The nanobody studied here covers a patch of MobB, the molybdopterin guanine dinucleotide biosynthesis accessory protein from Desulfoluna. The patch consists of the helix at the end of the target chain, its tail, and the neighboring loops and strand. All structures and binding outcomes below are computer predictions, and none has been tested by experiment.

Target sequence: MTVTLSIVGTSGSGKTTLITRIIPLLQQKGYRVGVIKHTAHGFSMDHEGKDSWKHQQAGADAVMVASETAYALVKKVTPVRLEELEGQMKDLDLIITEGYKGSARPKIEVHRTETGKAPLKGLTKLVARITDAPQADGLPSLDPDDPQGVADFIATTFLE

Starting nanobody: EVQLVESGGGLVQAGGFLRLSCELRGSILGELKMAWFRQAPGKEREFVAGMQFDTDYAEFVKGRFTISRDNAKSTVYLQMSSLKPEDTAIYFCARIRARATTYSVSNVLYWGRGTQVTVSS

Predicted starting complex, target first:
Amino acid sequence: MTVTLSIVGTSGSGKTTLITRIIPLLQQKGYRVGVIKHTAHGFSMDHEGKDSWKHQQAGADAVMVASETAYALVKKVTPVRLEELEGQMKDLDLIITEGYKGSARPKIEVHRTETGKAPLKGLTKLVARITDAPQADGLPSLDPDDPQGVADFIATTFLE
Amino acid sequence: EVQLVESGGGLVQAGGFLRLSCELRGSILGELKMAWFRQAPGKEREFVAGMQFDTDYAEFVKGRFTISRDNAKSTVYLQMSSLKPEDTAIYFCARIRARATTYSVSNVLYWGRGTQVTVSS
Repeated sequence: MTVTLSIVGTSGSGKTTLITRIIPLLQQKGYRVGVIKHTAHGFSMDHEGKDSWKHQQAGADAVMVASETAYALVKKVTPVRLEELEGQMKDLDLIITEGYKGSARPKIEVHRTETGKAPLKGLTKLVARITDAPQADGLPSLDPDDPQGVADFIATTFLE
Repeated sequence: EVQLVESGGGLVQAGGFLRLSCELRGSILGELKMAWFRQAPGKEREFVAGMQFDTDYAEFVKGRFTISRDNAKSTVYLQMSSLKPEDTAIYFCARIRARATTYSVSNVLYWGRGTQVTVSS
């Protein structure tokens, strides 16, 4: 069964850096890991001038590019639902979402004092914080400079 | 090394109250998936209550028991009220496999040694 875990936090809190550090550590433990990143703006994962880019510019509703070992799909969907994105990755052990703070998935918040911003409020299913400033609220606090400890916590809590 | 240590059992009259405690030693409790099971004499172990992010209860509980946790004390509780003689059993704390979808004995990673609850009529 594939588990989805959301890594949340304000801009500049270090979410991307943390995720990139823990992926190989989780893979070293034998887990297959996917990532879903939420963006409020449009995105492009293709280069201008490529055949697939030209297909998209012509208005194709979906374009797939494939090689012997990988593929990519860009597909127009309205609305884009997290459940559908998870369904594309159900062969994995863990899906990490970067963002999706409003979803019903369990969450770990990344917080850094150097941003000058307070921790997020109103999060549901907040499981732990990865922070240089532990909060007095009974949640586990994990060290942002110890990605092995974070990976160990994730494996123990969600994957064992 | 890692141990679950139950306490709080004892003898109580029907209609009474008990609070069972389960302390996790040798590891961090955090948000581990945890459960209480019970075993009456001559019977199989049966699920009572479980929790991780949500709580779940066996049908026979019917709002009489409440599971909770206190991470500062590394302890899971079972608050028992309106106790009946049929609640007489050894109560076991258990850590449940994180990806389990049911609270069955086959999904238990490790057990505590149990605490006896006896409800007199």

Residues are numbered sequentially along each chain, without an antibody numbering scheme. Each variant is built on the running best, initially the starting nanobody, and compared with it.

## Variant 1: position 106

What happens with glutamate in place of the binder's Ser106, a CDR3 residue with no lasting contact with the target?

Result: Predicted binding is essentially unchanged, and the running best stays. The glutamate also makes no stable contact, so its charge probably has little to act on.

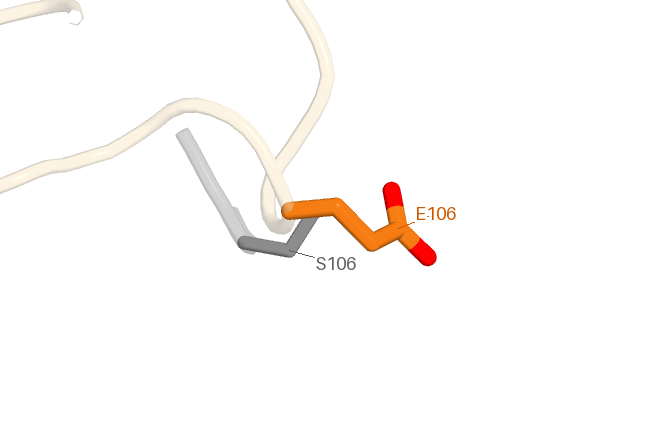
Glutamate (orange) replaces binder Ser106 (gray), with no target residue (blue in these close-ups) near enough to draw. Each close-up shows one of several predicted models, with close polar atoms joined by dashes; the discussion ignores those that don't recur across predictions.

## Variant 2: position 97

The binder's Arg97, in CDR3, only grazes target Glu160. How does glutamine fare in its place?

Result: The mutation is computed to be neutral and is not kept. Glutamine brushes Glu160 just as lightly, suggesting that a positive charge here contributes little despite the nearby acid.

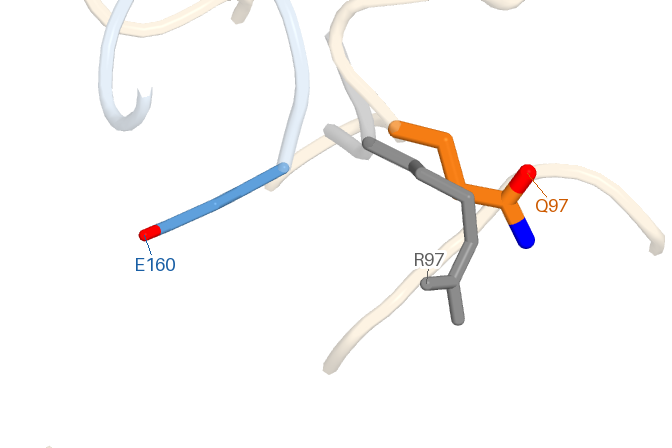
Glutamine replaces binder Arg97 beside target Glu160.

## Variant 3: position 53

In CDR2, the binder's Phe53 rests against target Pro106, Lys125, Val127 and Phe158. What does glutamate in place of Phe53 do?

Result: Predicted binding is much weaker, and the variant is dropped. It has no reliable modelled position on the target. The ring probably suits this largely nonpolar patch, where a carboxylate would cover less surface and be costly to strip of water, even with Lys125 nearby.

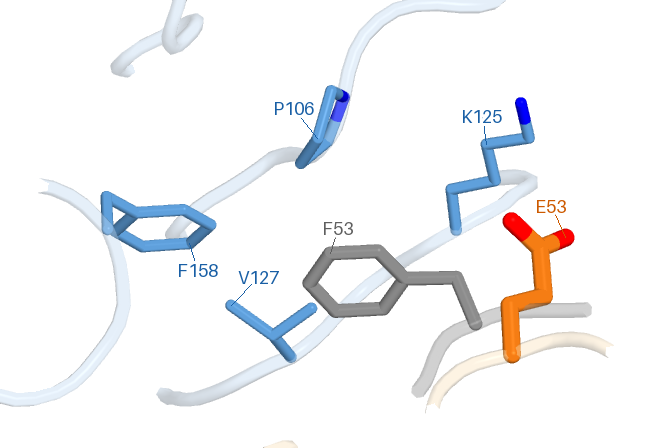
Glutamate replaces binder Phe53 among target Pro106, Lys125, Val127 and Phe158.

## Variant 4: positions 32 and 53

The binder's Leu32, in CDR1, lies against target Thr156, while Phe53 covers the patch around Val127. What follows from aspartate in place of Leu32 and leucine in place of Phe53?

Result: The pair is computed to be strongly unfavorable and is discarded. The complex is too uncertain to assign contacts. Leucine is nonpolar but lacks the ring's broad face, and aspartate brings a charge against the helix. Either could be responsible.

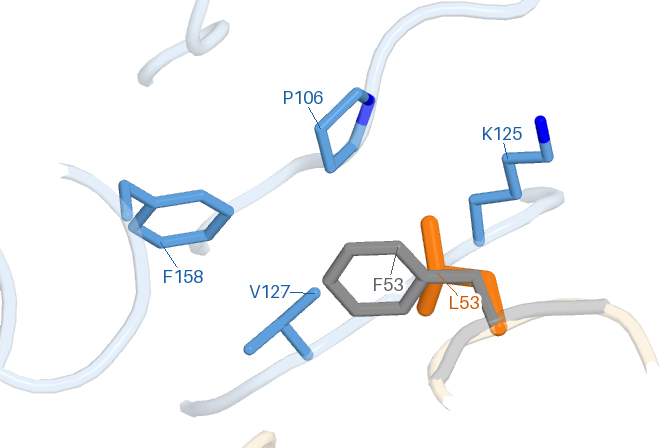
Leucine replaces binder Phe53, overlaid on the earlier pose with target Pro106, Lys125, Val127 and Phe158.

## Variant 5: positions 53 and 99

The binder's Arg99, in CDR3, touches target Val3 and Leu159, forms a salt bridge with Asp93 and hydrogen-bonds to the Leu159 backbone. What if threonine stands in place of Arg99, with valine in place of Phe53 on the Val127 patch?

Result: Predicted binding is far weaker, so the running best stands. No dependable pose emerges. Both new side chains are short: valine may leave the patch underfilled, and threonine cannot form the salt bridge. Their effects cannot be separated.

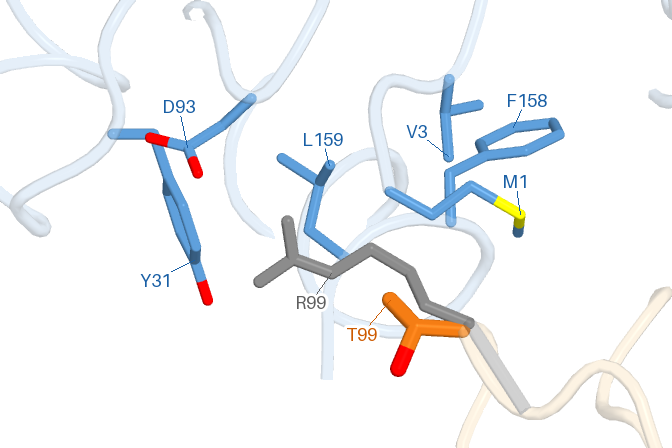
Threonine replaces binder Arg99, overlaid on the earlier pose near target Val3, Asp93 and Leu159.

## Variant 6: positions 54 and 99

The binder's Asp54, in CDR2, forms a salt bridge with target Lys125, as Arg99 does with target Asp93. How does the design respond to glutamate in place of Asp54 and serine in place of Arg99?

Result: These mutations are computed to be highly unfavorable and are left behind. The binder's placement becomes uncertain. Glutamate retains the negative charge, whereas serine gives up arginine's charge and reach. That makes position 99 the likelier cause, though this variant does not isolate it.

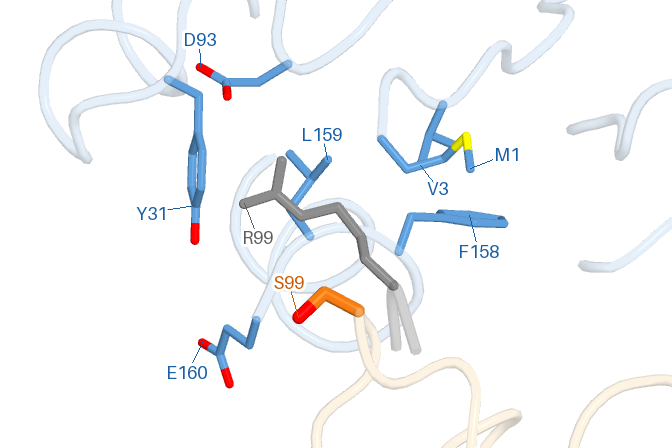
Serine replaces binder Arg99 near target Val3, Asp93 and Leu159.

## Variant 7: positions 32 and 53

Binder Leu32 contacts target Thr156, and Phe53 sits by Pro106 and Val127. What is the effect of phenylalanine in place of Leu32 with valine in place of Phe53?

Result: Predicted binding is much weaker, and neither mutation is kept. No trustworthy arrangement is found. A ring at 32 may crowd the helix, or may simply fail to make up for the ring removed at 53.

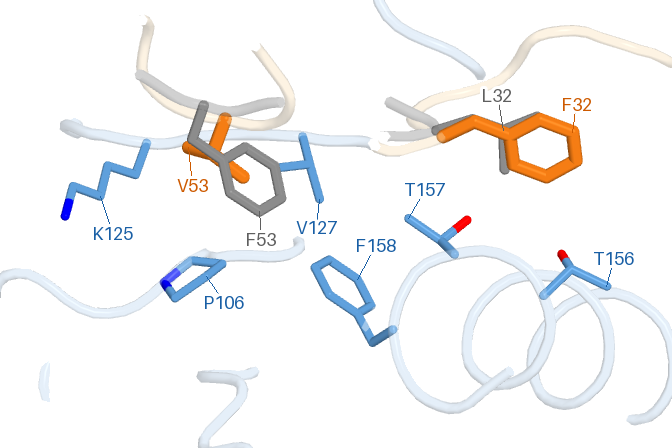
Valine replaces binder Phe53 and phenylalanine replaces Leu32, near target Pro106, Val127, Thr156 and Phe158.

## Variant 8: positions 53 and 99

What about valine in place of binder Phe53, on the Val127 patch, with methionine in place of Arg99, the partner of target Asp93 and Leu159?

Result: The combination is computed to be very unfavorable and is set aside. Its contacts cannot be read with confidence. Methionine resembles arginine's long nonpolar stem but lacks the charged, hydrogen-bonding tip. That loss may matter, although the valine alone could explain the outcome.

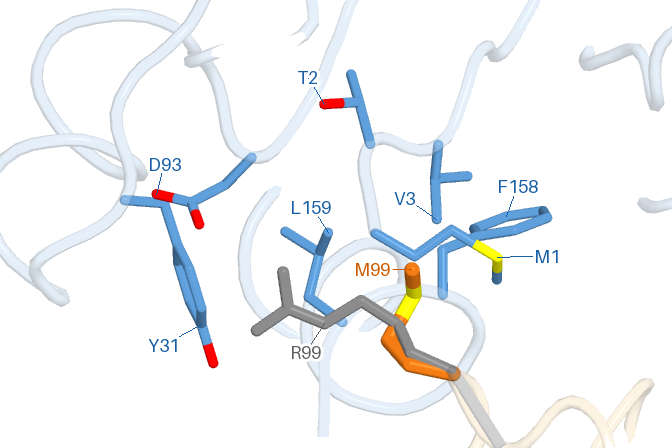
Methionine replaces binder Arg99, overlaid on the earlier pose near target Val3, Asp93 and Leu159.

## Variant 9: position 95

The binder's Arg95, in CDR3, hydrogen-bonds to the backbone of target Thr156 and forms a salt bridge with Glu160. How does tyrosine do in its place?

Result: Predicted binding is far weaker, and the running best is retained. Tyrosine only skims Thr156 and makes neither interaction, although binder Ala98 gains packing against Glu160. The end of a helix exposes backbone carbonyl oxygens, which arginine's flexible, positive side chain probably serves better than a rigid ring.

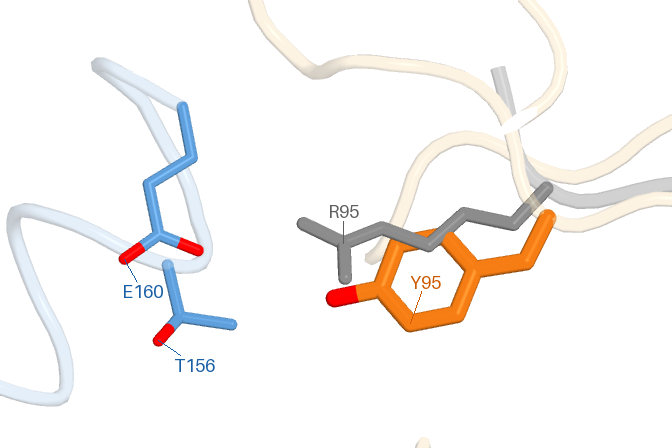
Tyrosine replaces binder Arg95 beside target Thr156 and Glu160.

## Variant 10: positions 32 and 97

Binder Leu32 leans on target Thr156, and Arg97 lightly touches Glu160. What comes of glutamine in place of Leu32 and lysine in place of Arg97?

Result: Predicted binding is stronger, and this becomes the running best. Both new residues keep their predecessors' contacts. Elsewhere, binder Ile28 now nestles against target Pro140 and Phe153, and Arg95 trades its Glu160 salt bridge for a hydrogen bond to that residue's backbone. Binder Gln52 loses its hydrogen bond to the Thr157 backbone.

A small shift in the fit may explain the gain, with Ile28 covering more nonpolar surface. Neither mutation can be credited alone.

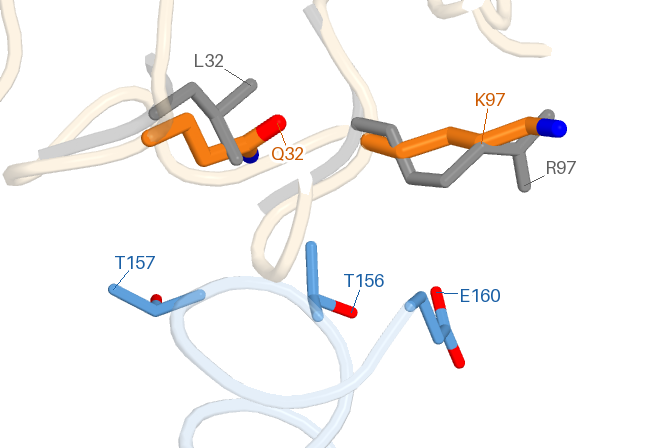
Glutamine replaces binder Leu32 and lysine replaces Arg97, near target Thr156, Thr157 and Glu160.

## Variant 11: position 31

In CDR1, the binder's Glu31 lies against target Val127. What changes with asparagine in its place?

Result: The mutation is computed to be favorable and joins the running best. Asparagine also rests on Val127, so the contacts do not explain the gain. A shorter, uncharged side chain may be easier to accommodate beside a nonpolar valine.

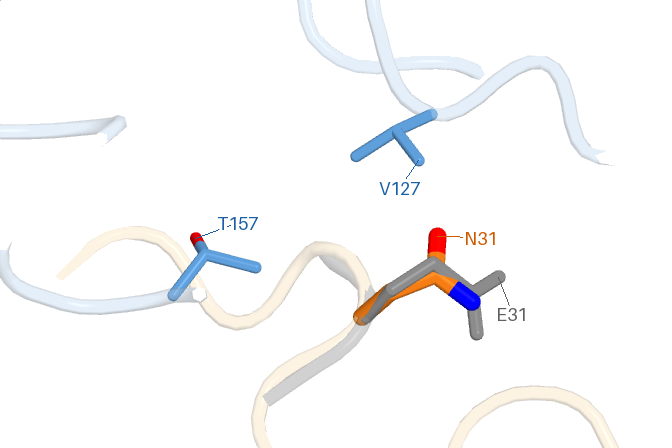
Asparagine replaces binder Glu31 near target Val127 and Thr157.

## Variant 12: positions 52 and 97

Binder Gln52, in CDR2, now only grazes target Thr157, as Lys97 does Glu160. How does the design fare with asparagine in place of Gln52 and arginine in place of Lys97?

Result: Predicted binding is stronger, and both mutations are carried forward, restoring the original residue at 97. Asn52 has no persistent target contact, and Arg97 remains marginal. The contacts offer no clear reason for the gain, and neither mutation is isolated.

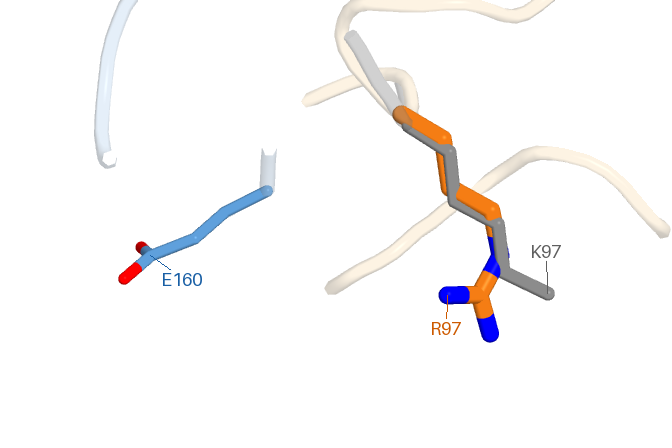
Arginine replaces binder Lys97 beside target Glu160.

## Variant 13: positions 32 and 99

Binder Gln32 sits against target Thr156, while Arg99 engages Val3, Asp93 and the Leu159 backbone. What do glycine in place of Gln32 and tyrosine in place of Arg99 bring?

Result: Predicted binding is much weaker, so both are rejected. The modelled pose is unreliable. Glycine removes a side chain and may loosen CDR1, while tyrosine cannot form a salt bridge with Asp93. Either or both may contribute.

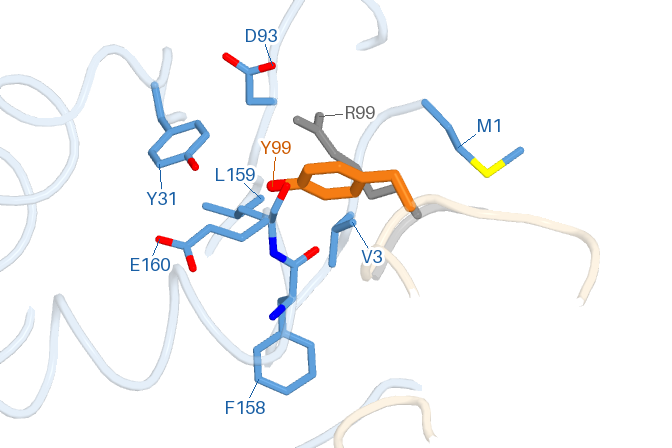
Tyrosine replaces binder Arg99, overlaid on the earlier pose near target Val3, Asp93 and Leu159.

## Variant 14: positions 53 and 98

Binder Phe53 covers target Pro106, Lys125 and Val127. Ala98, in CDR3, fits against target Phe158 and Leu159 and shares a backbone hydrogen bond with Glu160. What happens with glutamate in place of Phe53 and asparagine in place of Ala98?

Result: The pair is computed to be strongly unfavorable and is not adopted. No convincing complex appears. Asparagine might crowd alanine's nonpolar niche, but glutamate at 53 was already very damaging alone, so little can be concluded about position 98.

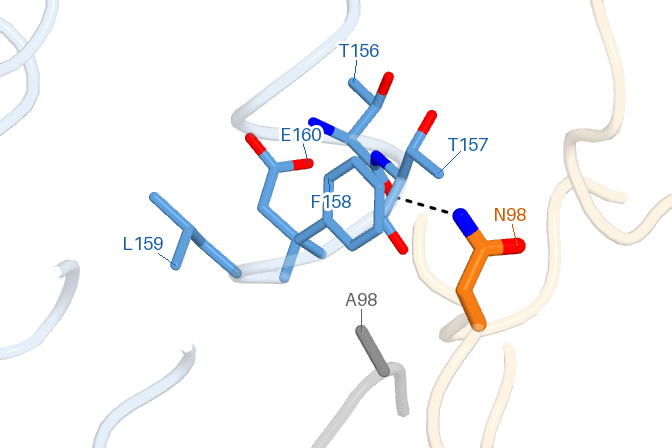
Asparagine replaces binder Ala98 near target Phe158, Leu159 and Glu160.

## Variant 15: positions 31 and 95

Binder Asn31 touches target Val127, and Arg95 hydrogen-bonds to the backbone at Thr156 and Glu160. What is the effect of glutamine in place of Asn31 and serine in place of Arg95?

Result: Predicted binding is far weaker, and the running best is unchanged. The binder's position is again uncertain. Serine is probably too short to make arginine's hydrogen bonds, which tyrosine also failed to supply. The longer glutamine may contribute too.

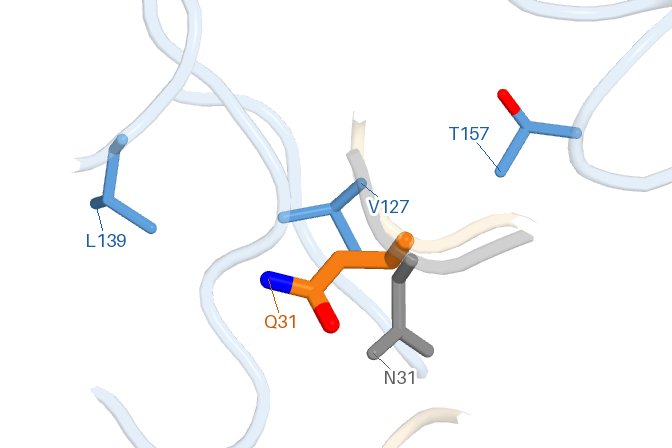
Glutamine replaces binder Asn31 near target Val127, Leu139 and Thr157.

## The overall best design

Variant 12 is the best design, with much stronger predicted binding than the start and a confidently modelled interface. It has asparagine in place of Glu31, glutamine in place of Leu32 and asparagine in place of Gln52.

Final nanobody: EVQLVESGGGLVQAGGFLRLSCELRGSILGNQKMAWFRQAPGKEREFVAGMNFDTDYAEFVKGRFTISRDNAKSTVYLQMSSLKPEDTAIYFCARIRARATTYSVSNVLYWGRGTQVTVSS

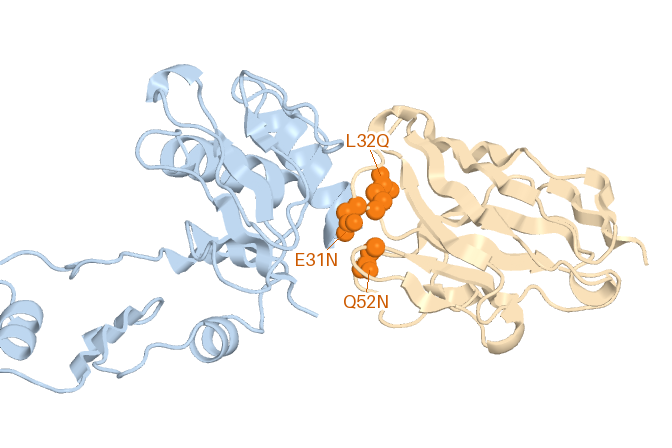
The final complex shows the target in pale blue, the binder in pale orange and the side chains that differ from the start as orange spheres.

## What this target wants from a binder

The predictions favor phenylalanine at binder position 53, covering target Pro106, Lys125 and Val127, and arginine at 95, hydrogen-bonding to the target backbone at Thr156 and Glu160. Single mutations support both choices. They also favor arginine at 99, reaching target Val3, Asp93 and the Leu159 backbone, although it was only ever replaced alongside another mutation.

Around this core, the best model has a small Ala98 against target Phe158 and Leu159, a nonpolar Ile28 against Pro140 and Phe153, and framework Asn71 hydrogen-bonded to the Gly138 backbone. Neutral amides suit binder positions 31 and 32, beside target Val127 and Thr156, with the clearest evidence for asparagine at 31. Binder positions 97 and 106 appear tolerant of the mutations tried.

The predictions argue against a negative charge at binder position 31 or 53, against trading the ring at 53 for a smaller side chain, and against uncharged replacements for the arginines at 95 and 99.